The starting design is a 112-residue nanobody against the HTH-type transcriptional regulator SarZ from Cytophagales. The structures and binding effects described here may be plausible, but all are computed and none is measured.

Target sequence: MTNLKEDPGFQFYVASRLISQAYREPLEELGLTYPQYLVMLVLWEKDGQMVSQIGEKLQLDSGTLTPLLKRLESVNLVKRVRSEVDERKVEIELTYPGKSLQSKAQHITEKINGFFNTWDEKQFNQLNLFMEKLINDFKPNLK

Starting design: EVQLVESGGGLVQAGGSLRLSCVASGITLKGRIMAWYRQPPGNERDWVATIVFDVTDYADSVKGRFTVSRDNAKNTLYLQMNSLEPEDTATYYCWDLRTDIWGQGTLVTVSS

The predicted pose of the binder on its target:
Amino acid sequence: MTNLKEDPGFQFYVASRLISQAYREPLEELGLTYPQYLVMLVLWEKDGQMVSQIGEKLQLDSGTLTPLLKRLESVNLVKRVRSEVDERKVEIELTYPGKSLQSKAQHITEKINGFFNTWDEKQFNQLNLFMEKLINDFKPNLK
Amino acid sequence: EVQLVESGGGLVQAGGSLRLSCVASGITLKGRIMAWYRQPPGNERDWVATIVFDVTDYADSVKGRFTVSRDNAKNTLYLQMNSLEPEDTATYYCWDLRTDIWGQGTLVTVSS
Repeated sequence: MTNLKEDPGFQFYVASRLISQAYREPLEELGLTYPQYLVMLVLWEKDGQMVSQIGEKLQLDSGTLTPLLKRLESVNLVKRVRSEVDERKVEIELTYPGKSLQSKAQHITEKINGFFNTWDEKQFNQLNLFMEKLINDFKPNLK
Repeated sequence: EVQLVESGGGLVQAGGSLRLSCVASGITLKGRIMAWYRQPPGNERDWVATIVFDVTDYADSVKGRFTVSRDNAKNTLYLQMNSLEPEDTATYYCWDLRTDIWGQGTLVTVSS
């Protein structure tokens, strides 16, 4: 019998499920799925990126990312624009509605941050460092 | 069951006006990211308008003539079409981003 409370895999599964649940209502109010929201976050930080750059930041392959971008383009939240530097490259840019959505999304960040109210800055930074190490250790071995 | 049902299409002379309705059931339209599309006979679906909360945006071909609005109490999305031209002839669809649900469409025919 496995001691689940000492199993990091189970603990991450539970934590991931609970965090996803916390996003559910705010994302429904915003009108986006979580993957769509992540794409928007990347573009709100830096507009005008290639599909490959967005995929790298989100750690998503093109097979997953292309349908997400197509859906966002279909409602005119993003558009595809040929790069001024290299016309063979297509960049994803925010439209005016896409830019305007950022202010409505602000409350999601606030809501999620509220679940960390009992955490001080040092604890939160240590969590991020452990997560980065975990991601880096697993990523090269799961091609 | 989630459904979007468009209505209000018909035959109208050039320069005329129509208001299309999209009534939702099974979902609440408040705050949803929605779009109007149209499909001219024998052509692909073209984007017409998007509504994101209070923000609207329109295809260049319809700016100034079409207005999208939402009545949350009636759970209905509207497309007010003014100064209609024969080129506006199409089947008009409403679409919800989150559910990826389309309505059945309503035909608008603009005669010269």

Numbering runs sequentially along each chain, not by an antibody scheme. The nanobody sits across target helices and their adjoining loops. Its Ile33, Ala35, Thr50, Trp95 and Leu97 gather around target Val75, while framework residues Tyr37 and Trp47 meet target Ser74 and Asn76. CDR2 lies along the target helix bearing Tyr96 through Lys104, and CDR3 reaches target Arg71 and the stretch from Leu27 to Gly31. This design is the first running best, and every edit is to the nanobody.

## Mutant 1

In CDR3, Arg98→Asn: predicted to be a worse binder. Arg98 hydrogen-bonds to the backbone of target Leu27 and rests against Glu28 and Gly31. The shorter asparagine may lack that reach, though the mutant cannot be placed reliably on the target.

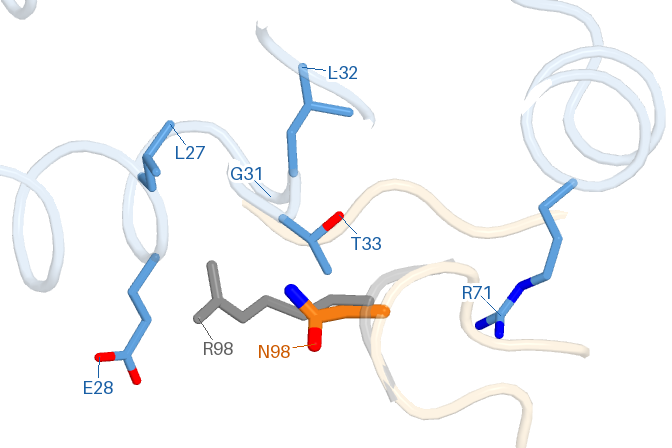
Arg98→Asn, with the old side chain gray, the new one orange and target residues, including Leu27, Glu28 and Gly31, blue. Dashes in these pictures mark polar contacts in a single prediction; the text goes by what most predictions agree on, which may be fewer bonds.

## Mutant 2

The expected effect of Leu97→Asn is that binding gets weaker. Leu97 lies against target Arg71 and Val75. The new contacts are uncertain, but a polar amide is probably a poor substitute for leucine beside the nonpolar valine.

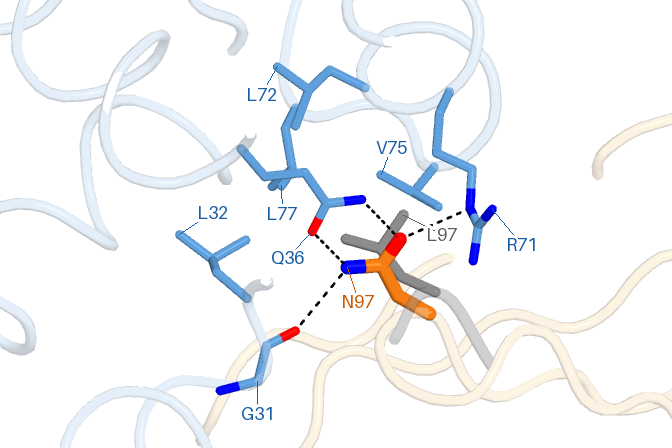
Leu97→Asn near target Arg71, Leu72 and Val75.

## Mutant 3

Our calculations indicate that Leu97→Thr strongly disfavors complex formation. No dependable bound structure emerges. Threonine, like asparagine, is smaller and more polar than leucine, suggesting that the space beside target Arg71 and Val75 needs hydrophobic bulk.

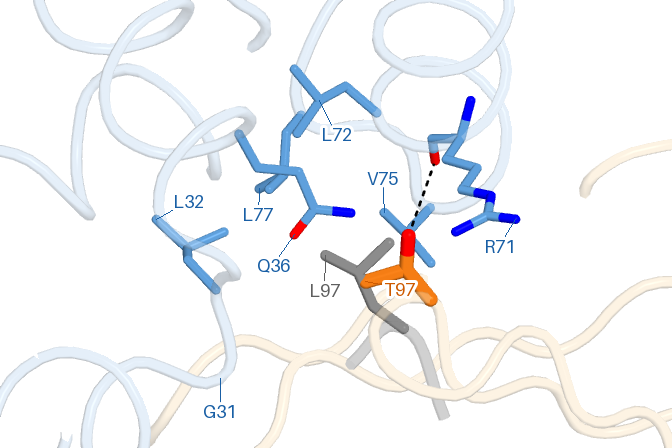
Leu97→Thr near target Arg71, Leu72 and Val75.

## Mutant 4

A trim to a methyl group, Arg98→Ala: probably a worse binder, as modelled. Alanine has no side-chain donor to replace the hydrogen bond to target Leu27. That could explain the loss, although the mutant's placement is unresolved.

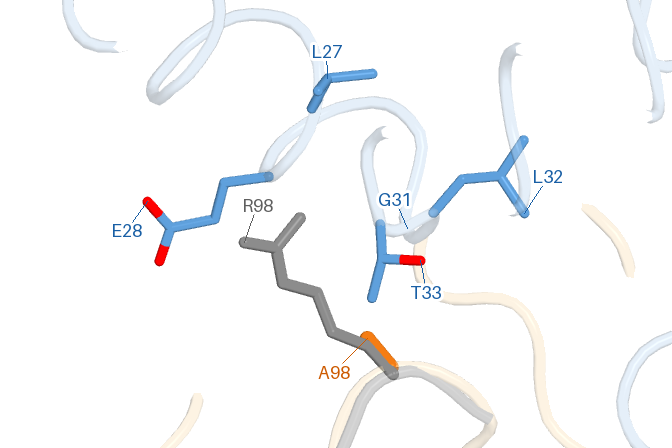
Arg98→Ala beside target Leu27, Glu28 and Gly31.

## Mutant 5

With Val52→Ile in CDR2, predicted binding gets much weaker. Val52 nestles against target Pro97 and Leu101. Isoleucine keeps the chemistry and adds just one carbon, so crowding is a reasonable guess, with no trustworthy structure to confirm it.

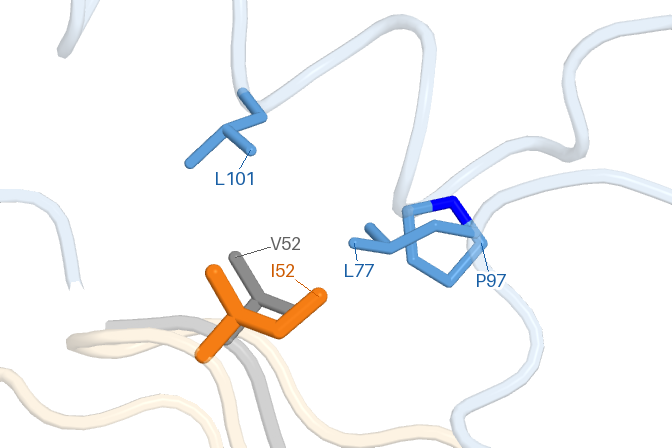
Val52→Ile among target Leu77, Pro97 and Leu101.

## Mutant 6

By our calculations, Asp57→Met in CDR2 disfavors the complex. Asp57 hydrogen-bonds to target Asn76 and touches Pro97. Where methionine settles is unclear, but its largely nonpolar side chain is unlikely to keep that bond.

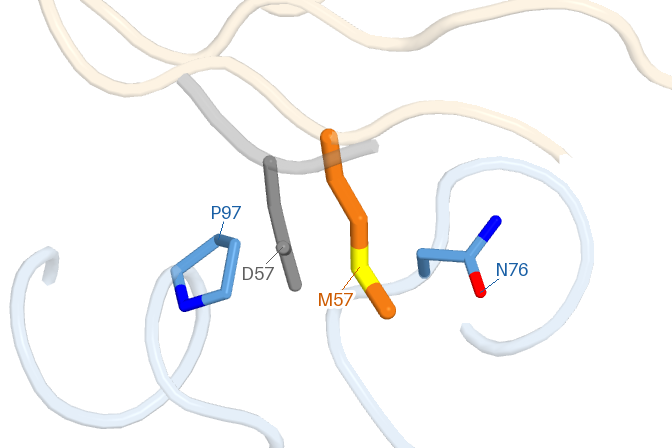
Asp57→Met beside target Asn76 and Pro97.

## Mutant 7

A ring swap in CDR2, Phe53→His: predicted to be a better binder. Phe53 contacts target Leu30, Leu101 and Lys104. Histidine gives up Leu101, keeps the others and adds a hydrogen bond to the Leu30 backbone. Nearby, binder Asp54 gains a salt bridge with target Lys104, and binder Val52 reaches target Leu77. A ring that can also hydrogen-bond seems suited to this helix end. His53 is carried forward in the new running best.

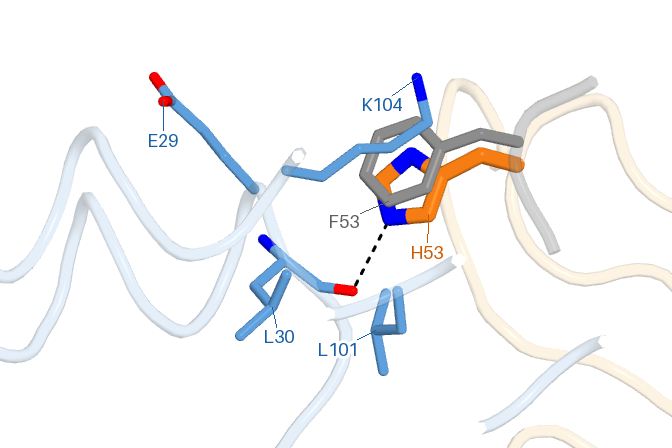
Phe53→His among target Leu30, Leu101 and Lys104.

## Mutant 8

The computed effect of Asp57→Phe is weaker binding. The ring keeps contact with target Pro97 and adds Tyr96, but the hydrogen bond to Asn76 goes. Binder Ile33 and Val52 also lose target Leu77, and Val52 loses target Pro97. Taken with methionine, this suggests that a small polar partner for Asn76 is worth more than hydrophobic bulk.

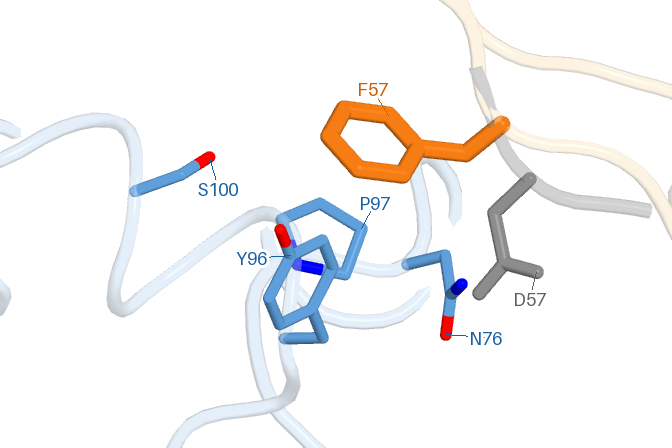
Asp57→Phe near target Asn76, Tyr96 and Pro97.

## Mutant 9

The calculations indicate that His53→Gln disfavors complex formation. Glutamine still touches target Lys104 but neither rests on nor hydrogen-bonds to Leu30. A new salt bridge between binder Arg98 and target Glu28 apparently cannot compensate. The ring's shape probably matters along with its polarity.

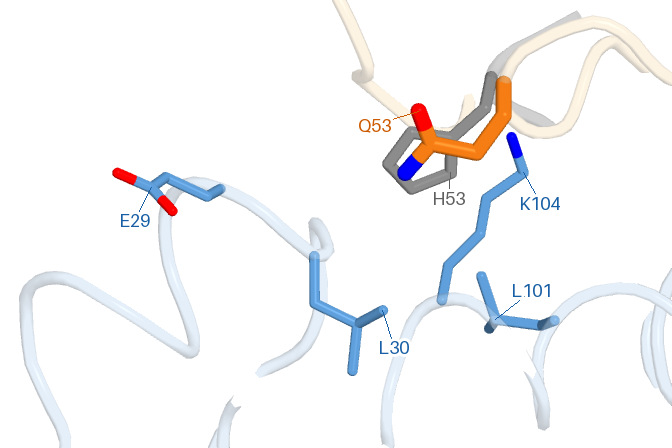
His53→Gln beside target Leu30 and Lys104.

## Mutant 10

A charge reversal, Arg98→Glu: expected to be a worse binder. In the running best, Arg98 lies along target Glu28, Gly31 and Leu32, now hydrogen-bonding to the Leu32 backbone. Glutamate cannot donate that bond and may be repelled by Glu28, though the modelled complex is too uncertain to tell.

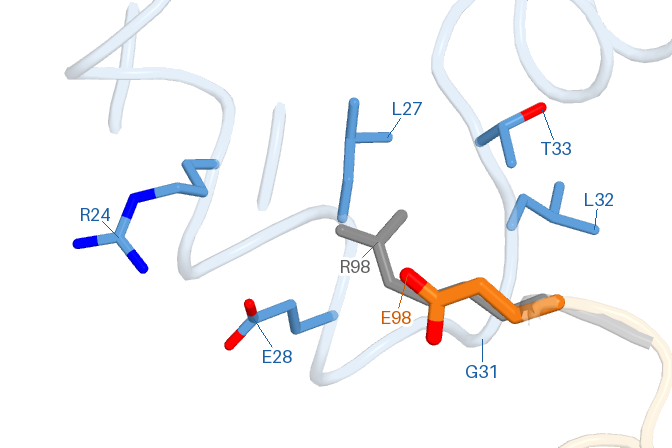
Arg98→Glu near target Glu28, Gly31 and Leu32.

## Mutant 11

With Val55→Ile in CDR2, predicted binding gets neither stronger nor weaker. Val55 touches target Tyr96 and Pro97 in the running best, whereas isoleucine touches only Tyr96. This position seems to tolerate the extra carbon without benefiting, and valine stays.

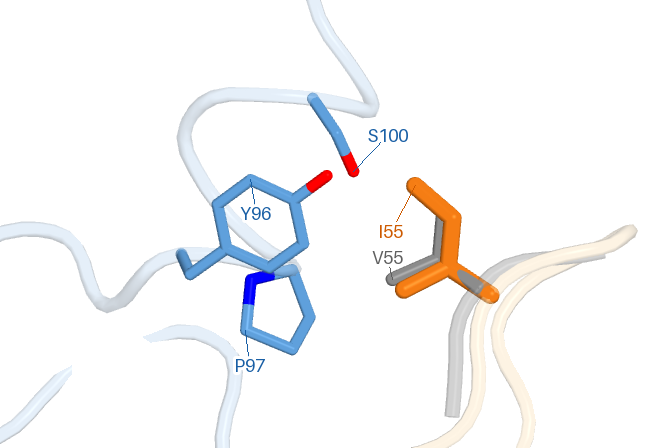
Val55→Ile beside target Tyr96, Pro97 and Ser100.

## Mutant 12

In our calculations, Thr50→Asp in CDR2 strongly disfavors the complex. Thr50 leans on target Val75 and hydrogen-bonds to its backbone. The mutant has no convincing bound arrangement. Aspartate lacks the hydroxyl donor and would probably bury a charge against the valine.

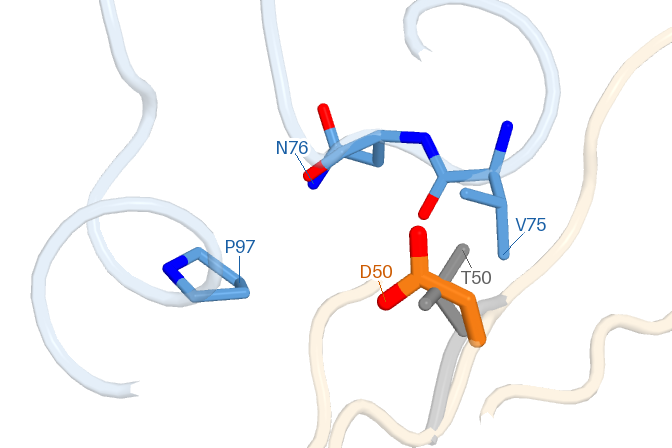
Thr50→Asp, overlaid on the earlier design's pose, near target Val75 and Asn76.

## Mutant 13

Now alongside His53, Arg98→Asn: predicted to be a better binder. Arginine's contacts with target Glu28, Gly31 and Leu32 give way to a hydrogen bond to the Gly31 backbone, while the asparagine's own backbone bonds to target Arg71. Binder His53 gains a hydrogen bond to the backbone of target Glu29, and binder Ile33 loses target Leu101.

The same edit is unfavorable in mutant 1, which differs only in having Phe53. Both positions engage the same stretch of target, so histidine may seat it within asparagine's reach. Phe53→His/Arg98→Asn becomes the running best.

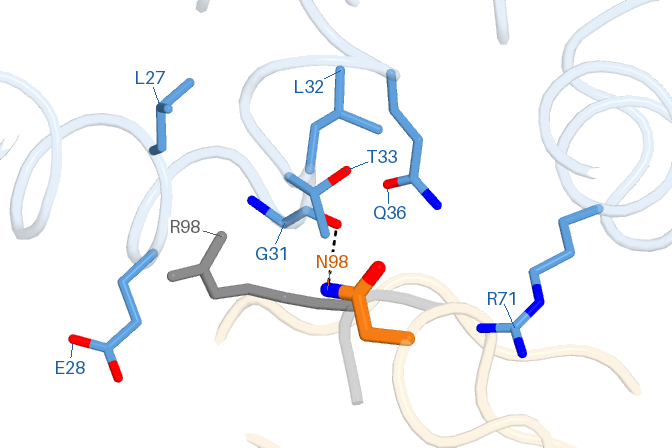
Arg98→Asn near target Gly31, Gln36 and Arg71.

## Mutant 14

The expected effect of Thr99→Leu in CDR3 is that binding gets much stronger. Thr99 has no consistent contact with the target, whereas the Leu99 backbone hydrogen-bonds to target Arg71. Binder Asn98 trades its bond to Arg71 for one to target Gln36. Binder Trp95 leaves target Val75 and hydrogen-bonds to Ser74, and binder His53 loses its bond to target Glu29.

The leucine side chain shows no target contact that would explain the gain, so it may act by reshaping CDR3. Leu99 joins the running best.

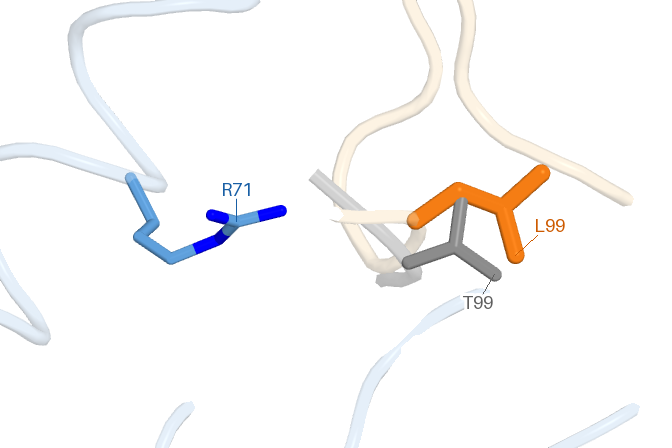
Thr99→Leu beside target Arg71.

## Mutant 15

Our calculations indicate that Thr50→Gly strongly disfavors complex formation. Glycine loses both the packing and the hydrogen bond at target Val75. Binder Ala35 also parts from Val75, and binder Val55 from target Ser100. Since removing the side chain is costly too, the aspartate result probably reflects more than charge. Thr50 stays.

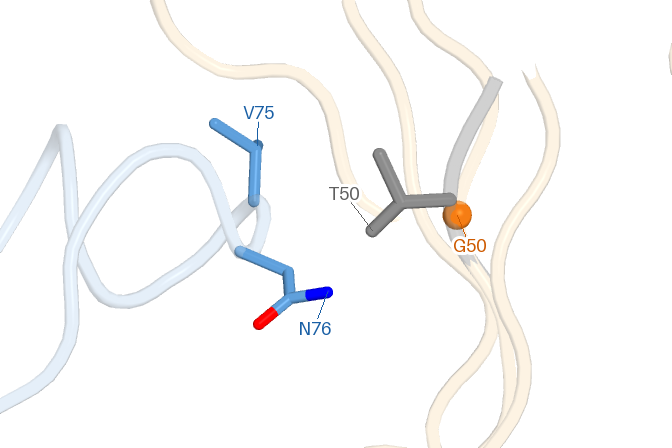
Thr50→Gly beside target Val75 and Asn76.

## The final design

The overall best carries Phe53→His/Arg98→Asn/Thr99→Leu. Its interface is confidently modelled, and it is predicted to bind far better than the start.

Final sequence: EVQLVESGGGLVQAGGSLRLSCVASGITLKGRIMAWYRQPPGNERDWVATIVHDVTDYADSVKGRFTVSRDNAKNTLYLQMNSLEPEDTATYYCWDLNLDIWGQGTLVTVSS

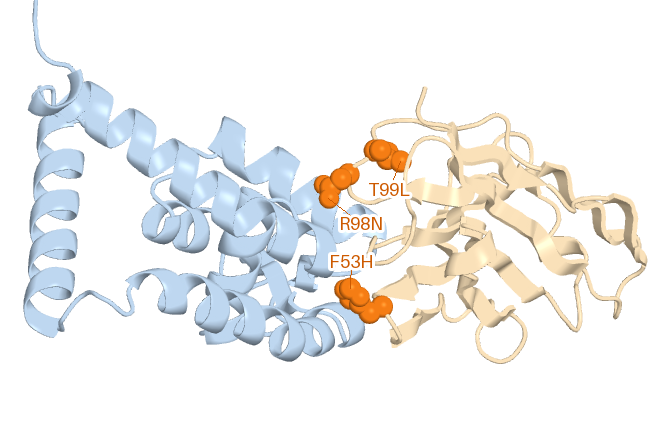
The whole final complex, with the target pale blue, the binder pale orange and side chains that differ from the start as orange spheres.

## What this target wants

The predictions favor a close-fitting, mostly nonpolar center around target Val75. Binder Leu97 supplies hydrophobic bulk there, and Thr50 combines compact packing with a hydrogen bond to the target backbone. Binder Ile33, Ala35, Tyr37 and Trp47 also contact this region, but are untested. Against target Pro97 and Leu101, valine is the favored size at binder position 52, while position 55 accepts valine or isoleucine.

Around that center, the predictions favor well-placed hydrogen bonds: binder His53 to the backbone of target Leu30, binder Asp57 to target Asn76, and binder Asn98 to target Gly31 and Gln36. Leucine is favored at binder position 99, whose backbone engages target Arg71 beside the salt bridge from binder Asp100.

On the binder, the predictions argue against small polar residues at 97, aspartate or glycine at 50, isoleucine at 52, glutamine at 53, large hydrophobic residues at 57, and alanine or glutamate at 98. They favor Asn98 when paired with His53, but not with Phe53.